The target is the excreted virulence factor EspC (Type VII ESX diderm) from Nocardioides, possibly just one domain of it.

Target sequence: MSSSMQGMDTEHARETSARMDSHASQASGVCSGLYARLGATNWVGPDMDRMMEDMASSFVPESTNAAETLRDQARVLAAHADRQDAASA

Starting binder sequence: DEDEDEDEDEEEEEEEELLELALKAFSAVAKVQKKNIKFWKRVIKFVKKFEEDDGDKDDDKKEEFKSIIKDMKEALKLYKEILKLQGKLIKQ

Backbone model:
């Protein structure tokens, strides 16, 4: 029977959602930490100045928004799995 | 508020709209992730070039550059993993 495919789908969905949330949080923390460490290295040059400006103006805020989006996706995915389980019960 | 029995078609349309918005959000996040991957590759190349030129001058600086490169490669791995998970989710 094909019941095992449905059970695997909902378990896989919850696991994927948890991994997405964990990866997003970890990547955001690493991004913020690297930004601070690069700033502390005391590097001088127009390439470094441009790189730091790109990080502050787009990279850091875009990474924050991406983390929030991934959390929303994790909620949508978990709700979908819950609805599939309710339908099967 | 929405406790009416004919709401089934409207709720299905709203759920489909929410799912489509979620897929568009995945696409937007993937765009940011691809930009981040390109940016990290440039930063890693820049730091490696500096390490090659000044690698033996200061042991504390060399250790910090190695630690930064290691963490950048970990972040790159995380972004690639997220793209893989998105691909699996879309295909089911």

Every structure and every effect on binding described here is a computed prediction, and none has been measured.

## Variant 1: positions 78 and 89

The starting binder is the first parent, meaning the best design so far. Its Leu78 rests against the target's His23 and Gln26, and its Leu89 against the target's Leu77. Hypothetically, would Leu78→Ile + Leu89→Val make it a worse binder or a better one?

Neither, by prediction, so the parent stays. Ile78 only grazes the target's Gln26 and Val30, and Val89 finds no lasting partner. The binder shifts, losing salt bridges to the target's Arg19 and Arg37 but gaining packing on Met55 and Trp43, which may even things out.

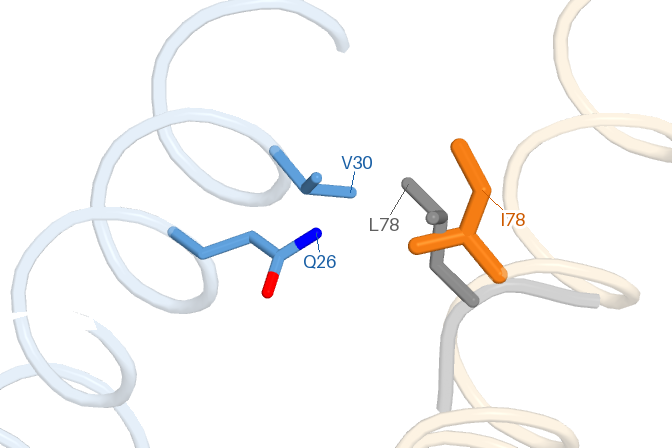
Leu78→Ile near the target's Gln26 and Val30, with the old binder overlaid on the new pose, the old side chain gray, the new one orange and target residues blue. Only one of the repeated predictions is pictured each time, with dashes for its possible hydrogen bonds; the text counts only contacts that most of the models share.

## Variant 2: position 81

The binder's Glu81 forms a salt bridge with the target's Arg19. Does the Glu81→Gln variant retain less affinity than the parent?

No, it is predicted to retain about the same, and the parent is kept. Uncharged Gln81 lies against the target's His23, while the binder's Leu85 picks up contact with Arg19. This salt bridge appears dispensable.

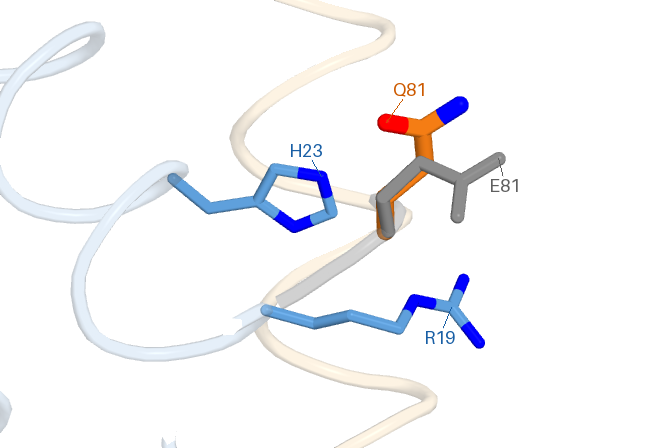
Glu81→Gln with the target's Arg19 and His23.

## Variant 3: positions 39 and 81

The binder's Phe39 sits against the target's Met51, Met55 and Phe59, and its Glu81 pairs with the target's Arg19. How does Phe39→Val + Glu81→Tyr change binding?

It erodes predicted binding, and both swaps are dropped. The variant has no reliable pose from which to read contacts. Valine is probably too short to cover the greasy patch that the ring fills. Since variant 2 tolerates losing the charge at 81, Val39 is the likelier cause, though bulky Tyr81 cannot be cleared.

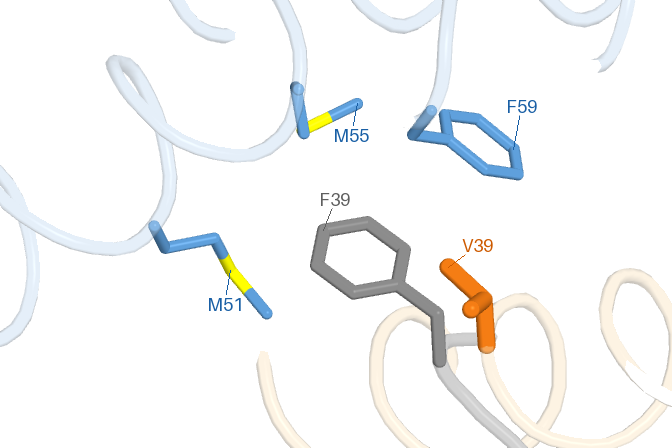
Phe39→Val with the target's Met51, Met55 and Phe59.

## Variant 4: positions 15 and 25

In the binder's first helix, Glu15 makes a salt bridge to the target's Arg83, and Ala25 touches the target's Gln73. Would Glu15→Tyr + Ala25→Gln be expected to weaken binding or strengthen it?

Predicted binding hardly moves, so the parent stands. Tyr15 just brushes the target's His80 and Arg83, and Gln25 reaches the target's Thr69. The binder's Phe26 slips away from the target's Met20 and Gln73. Neither the salt bridge nor a tiny residue at 25 seems essential.

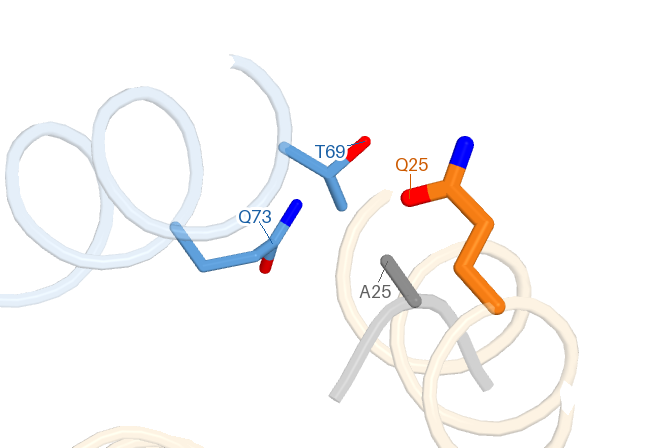
Ala25→Gln with the target's Thr69 and Gln73.

## Variant 5: position 26

The binder's Phe26 nestles among the target's Met20, Leu70 and Gln73. Does Phe26→Tyr leave less affinity than the parent has?

No, computed affinity is much the same, and the swap is not kept. Tyr26 still meets the target's Met20 and Leu70 but no longer Gln73, and small gains and losses appear elsewhere. The site seems to accept an added hydroxyl without profiting from it.

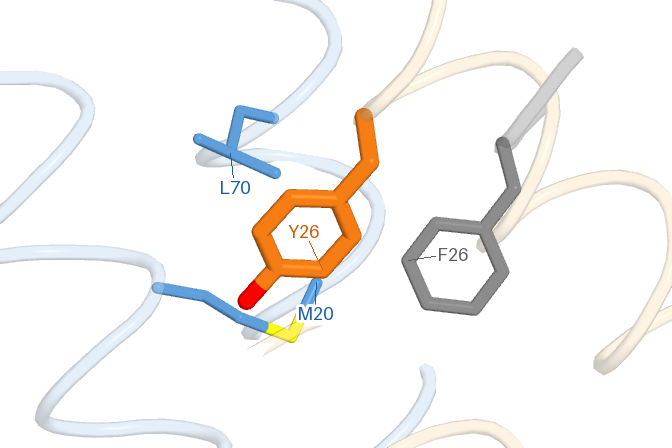
Phe26→Tyr by the target's Met20 and Leu70, with the old binder overlaid on the new pose.

## Variant 6: positions 64 and 71

Glu64 and Asp71, on the binder's second helix, both form salt bridges with the target's Arg37. What does Glu64→Ala + Asp71→Asn do to binding?

It weakens binding in the prediction, and the parent remains. No dependable pose emerges. Together the swaps remove the negative charges that pair with the target's Arg37, a plausible cause, although their separate shares are unknown.

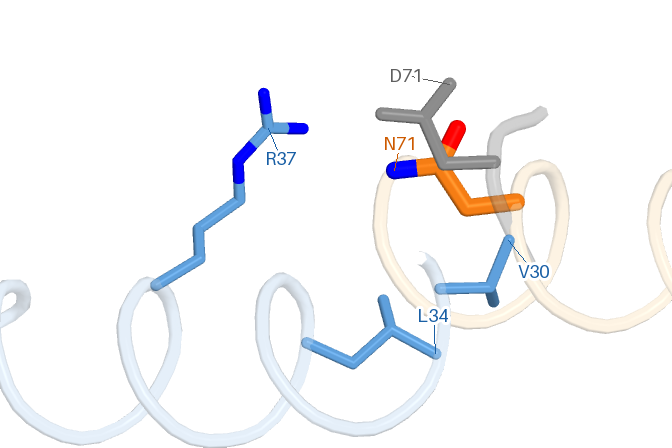
Asp71→Asn with the target's Val30, Leu34 and Arg37.

## Variant 7: positions 50 and 65

The binder's Phe50 and Phe65 both lean on Trp43, in a loop of the target. In principle, would Phe50→Leu + Phe65→Tyr make binding worse or better?

Neither, as modelled, and the parent is unchanged. Leu50 keeps hold of the target's Trp43, while Tyr65 makes only faint contact with Thr41 and Trp43. A nonpolar side chain without a ring apparently suffices at 50.

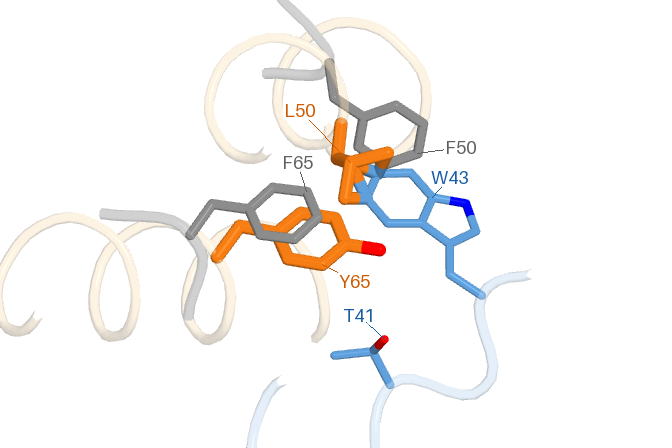
Phe50→Leu + Phe65→Tyr with the target's Thr41 and Trp43.

## Variant 8: position 82

The binder's Ile82 contacts the target's His23 and Leu70. Does the Ile82→Val variant hold less affinity than the parent?

No, it is expected to hold about as much, so Ile82 stays. The shorter valine keeps the target's His23 but lets go of Leu70, and the binder's Glu64 loses its salt bridge to the target's Arg37. Neither contact looks decisive.

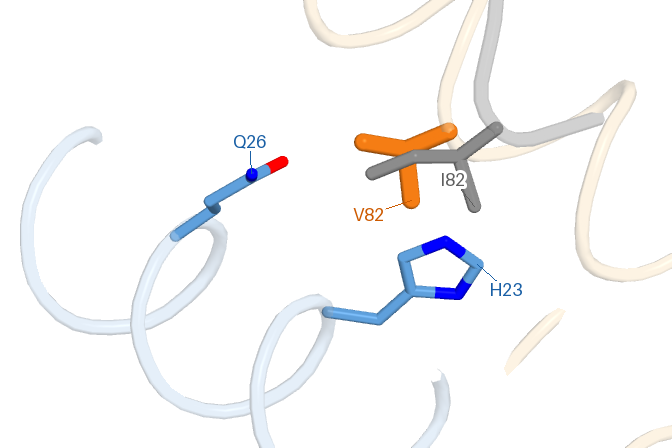
Ile82→Val by the target's His23 and Gln26, with the old binder overlaid on the new pose.

## Variant 9: position 64

The binder's Glu64 pairs with the target's Arg37. How does Glu64→Trp affect binding?

It leaves predicted binding essentially as is, and is not carried forward. Trp64 gives up the salt bridge and spreads over the target's Leu38, Thr41 and Trp43, perhaps trading charge pairing for packing. Position 64 therefore need not be acidic, at least while the binder keeps Asp71.

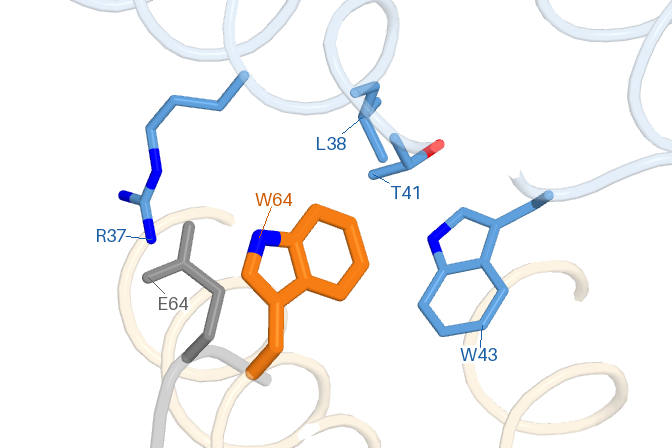
Glu64→Trp with the target's Arg37, Leu38, Thr41 and Trp43.

## Variant 10: positions 19 and 61

Neither Leu19 nor Lys61 of the binder touches the target consistently. Hypothetically, would Leu19→Tyr + Lys61→Glu make this binder worse or better?

Better, according to the prediction, and this variant becomes the parent. Tyr19 lies against the target's Leu77 and His80, while Glu61 lightly touches the target's Asn42. The binder's Gln86 also gains contact with the target's Met20 and Leu70. The ring may span a gap that leucine leaves open, and the charge reversal may suit the region around the target's Arg37, but neither swap is tested alone.

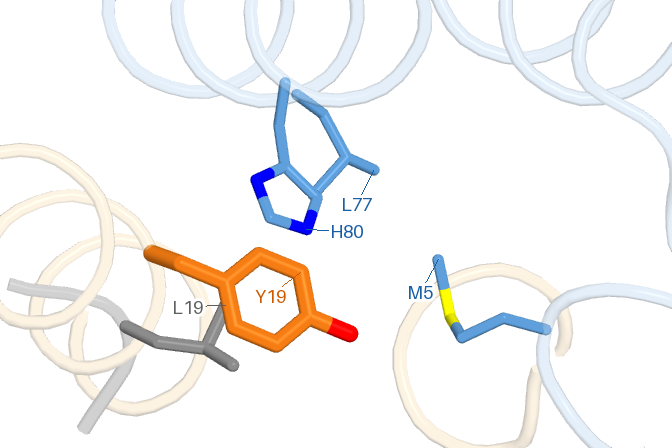
Leu19→Tyr with the target's Met5, Leu77 and His80.

## Variant 11: positions 50 and 75

The binder's Phe50 rests on the target's Trp43, and its Ala75 scarcely reaches the target's Val30 and Leu34. Does Phe50→Tyr + Ala75→Phe retain less affinity than the parent?

No, it is predicted to hold more, and it takes over as parent. Tyr50 stays on the target's Trp43, while Phe75 settles among the target's Ala27, Val30, Cys31 and Phe59. The binder's Lys35 also gains a salt bridge to the target's Glu62. Filling a nonpolar hollow that alanine leaves empty is an attractive explanation, though Tyr50 may share the credit.

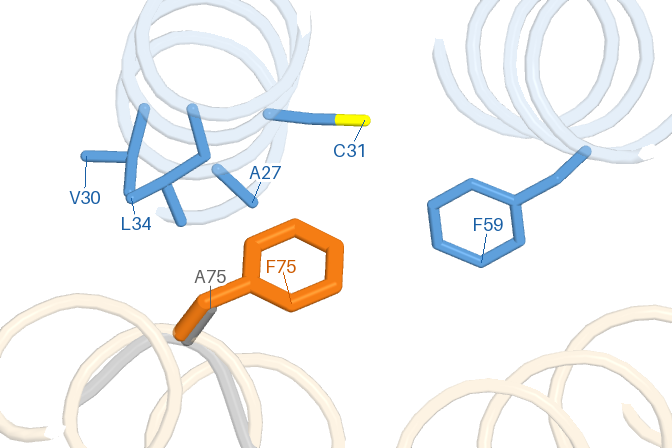
Ala75→Phe with the target's Ala27, Val30, Cys31, Leu34 and Phe59.

## Variant 12: positions 68 and 92

In this parent, Ile68 presses against the target's Arg37 and Leu38, while the binder's last residue, Gln92, has no regular partner. How does Ile68→Thr + Gln92→Arg alter binding?

It sharply erodes predicted binding, and both swaps are discarded. The variant cannot be placed on the target with confidence. A smaller, polar threonine probably suits this nonpolar contact poorly, but an effect of the new positive charge at 92 cannot be excluded.

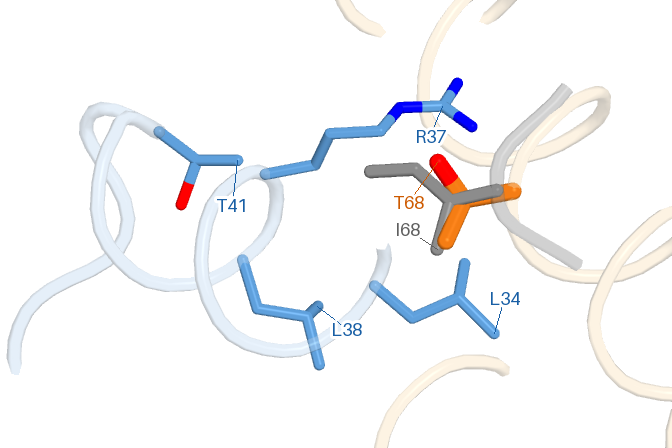
Ile68→Thr with the target's Leu34, Arg37, Leu38 and Thr41, the variant overlaid on the parent's pose.

## Variant 13: position 18

The binder's Leu18 makes only glancing contact with the target's Val76. Would Leu18→Glu be expected to hurt binding or help it?

Neither, in the prediction, so the parent is retained. Glu18 lies against the target's Val76, and far away the binder's Glu61 loses a hydrogen bond to the target's Asn42. Position 18 probably sits at the rim, where a charge can stay exposed to water.

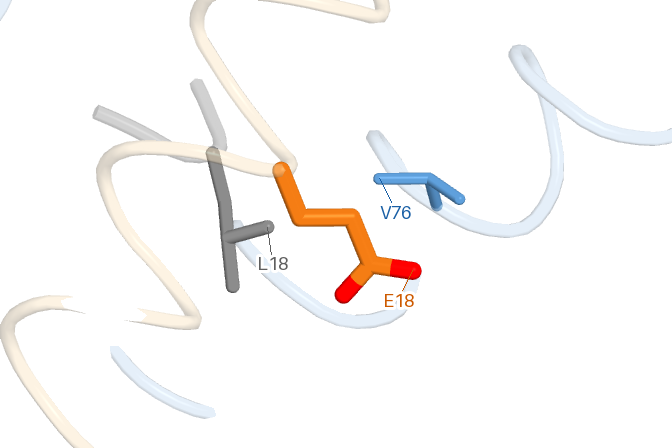
Leu18→Glu with the target's Val76.

## Variant 14: position 26

The binder's Phe26 now touches the target's Met20, Leu70, Gln73 and Leu77. Does the Phe26→Ile variant retain less affinity than the parent?

No, it is predicted to hold far more, and it becomes the new parent. Ile26 has the same partners, so its contacts alone do not explain the gain. Nearby, the binder's Glu16 gains a hydrogen bond to the target's His80, and its Leu23 meets the target's Leu77. A compact, branched side chain may let the helix seat better than a ring does, which also fits tyrosine bringing no gain in variant 5.

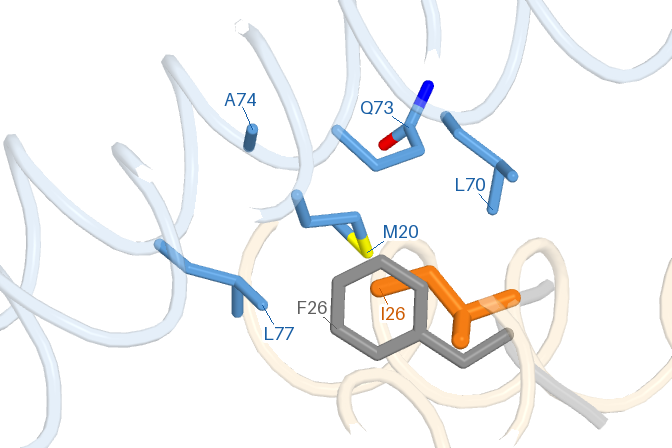
Phe26→Ile with the target's Met20, Leu70, Gln73, Ala74 and Leu77.

## Variant 15: positions 22 and 78

The binder's Ala22 fits against the target's Gln73, Val76 and Leu77, and its Leu78 against the target's His23, Gln26 and Ala27. What does Ala22→Met + Leu78→Ile do to binding?

It lowers predicted binding, and the parent stays. Both new residues keep the old partners, but the binder's Glu16 loses its hydrogen bond to the target's His80, and its Tyr19 and Leu23 come off the target's Leu77. Long Met22 may wedge the helices apart. Ile78 is tolerated in variant 1, but with another parent and companion swap, so it may still contribute here.

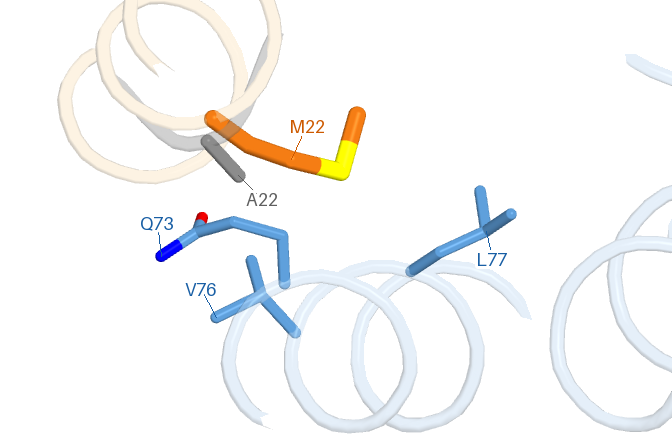
Ala22→Met with the target's Gln73, Val76 and Leu77.

## Variant 16: positions 15 and 18

The binder's Glu15 lies along the target's Arg83 and forms a salt bridge with it, while its Leu18 skims the target's Val76. Hypothetically, would Glu15→Tyr + Leu18→Glu make binding worse or better?

Neither, as computed, and the swaps are left behind. Tyr15 rests on the target's Arg83, while Glu18 touches the target's Val76 and takes over the salt bridge. The acid has effectively moved a helical turn along, which may be why so little changes.

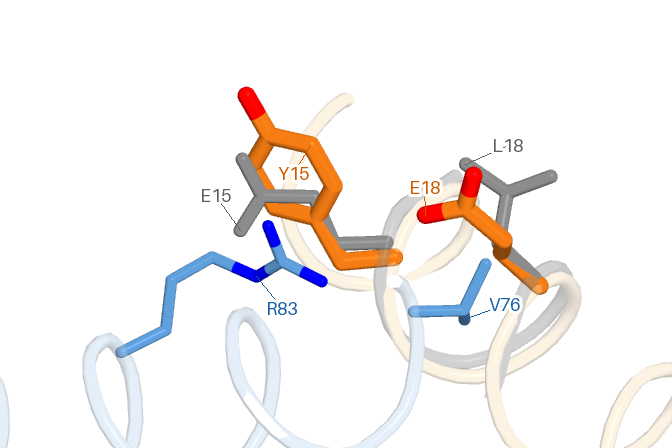
Glu15→Tyr + Leu18→Glu with the target's Val76 and Arg83.

## Variant 17: position 89

The binder's Leu89 contacts the target's Thr16, Met20 and Leu77. Does Leu89→Val leave less affinity than the parent has?

No, predicted affinity is about equal, and Leu89 remains. Val89 keeps the target's Thr16 and Leu77 but loses Met20, and the binder's Ala22 and Leu23 lose touch with Leu77. New contacts with the target's Glu62 and Ala66 may compensate. As in variant 1, a shorter residue seems acceptable here.

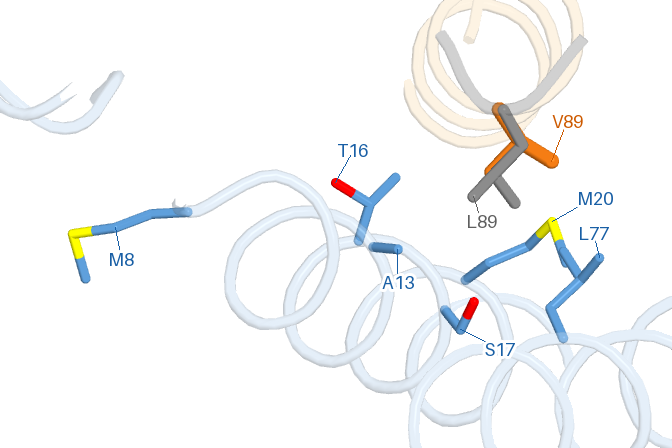
Leu89→Val with the target's Thr16, Met20, Leu77 and their neighbours.

## What the target wants

The best design is variant 14, which carries Leu19→Tyr + Phe26→Ile + Phe50→Tyr + Lys61→Glu + Ala75→Phe. It is predicted to bind far better than the start, with a confidently modelled interface.

Final binder sequence: DEDEDEDEDEEEEEEEELYELALKAISAVAKVQKKNIKFWKRVIKFVKKYEEDDGDKDDDEKEEFKSIIKDMKEFLKLYKEILKLQGKLIKQ

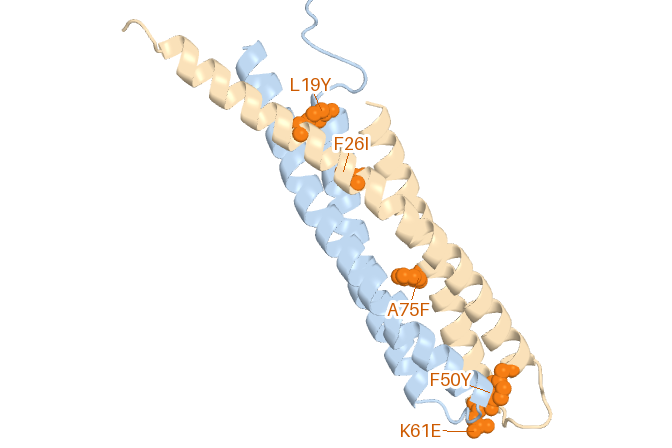
The whole final complex, with the target pale blue, the binder pale orange and the side chains that differ from the start as orange spheres.

The predictions favor a binder whose two helices cover a long, largely nonpolar face of the target with side chains sized to each site. The clearest preference is for isoleucine over an aromatic ring at binder position 26, against the target's Met20, Leu70 and Leu77. They also favor phenylalanine at 75, between the target's Val30 and Phe59, and tyrosine at 19, on its Leu77 and His80, though each arrives with a companion swap.

The modelled interface also rests on the binder's Phe39 and Trp40, over the target's Met55 and Phe59, and on its Ile68, against the target's Leu38. The binder's Phe46, Tyr50 and Phe65 surround the target's Trp43. An acid facing the target's Arg37, as the binder's Asp71 does, looks worth keeping, whereas the salt bridges from binder positions 15, 64 and 81 appear replaceable. Positions 18, 82 and 89 tolerate the swaps tried.

On the evidence of paired swaps, the predictions argue against shrinking the binder's Phe39, making its Ile68 polar, enlarging its Ala22, or removing its acids at 64 and 71 together.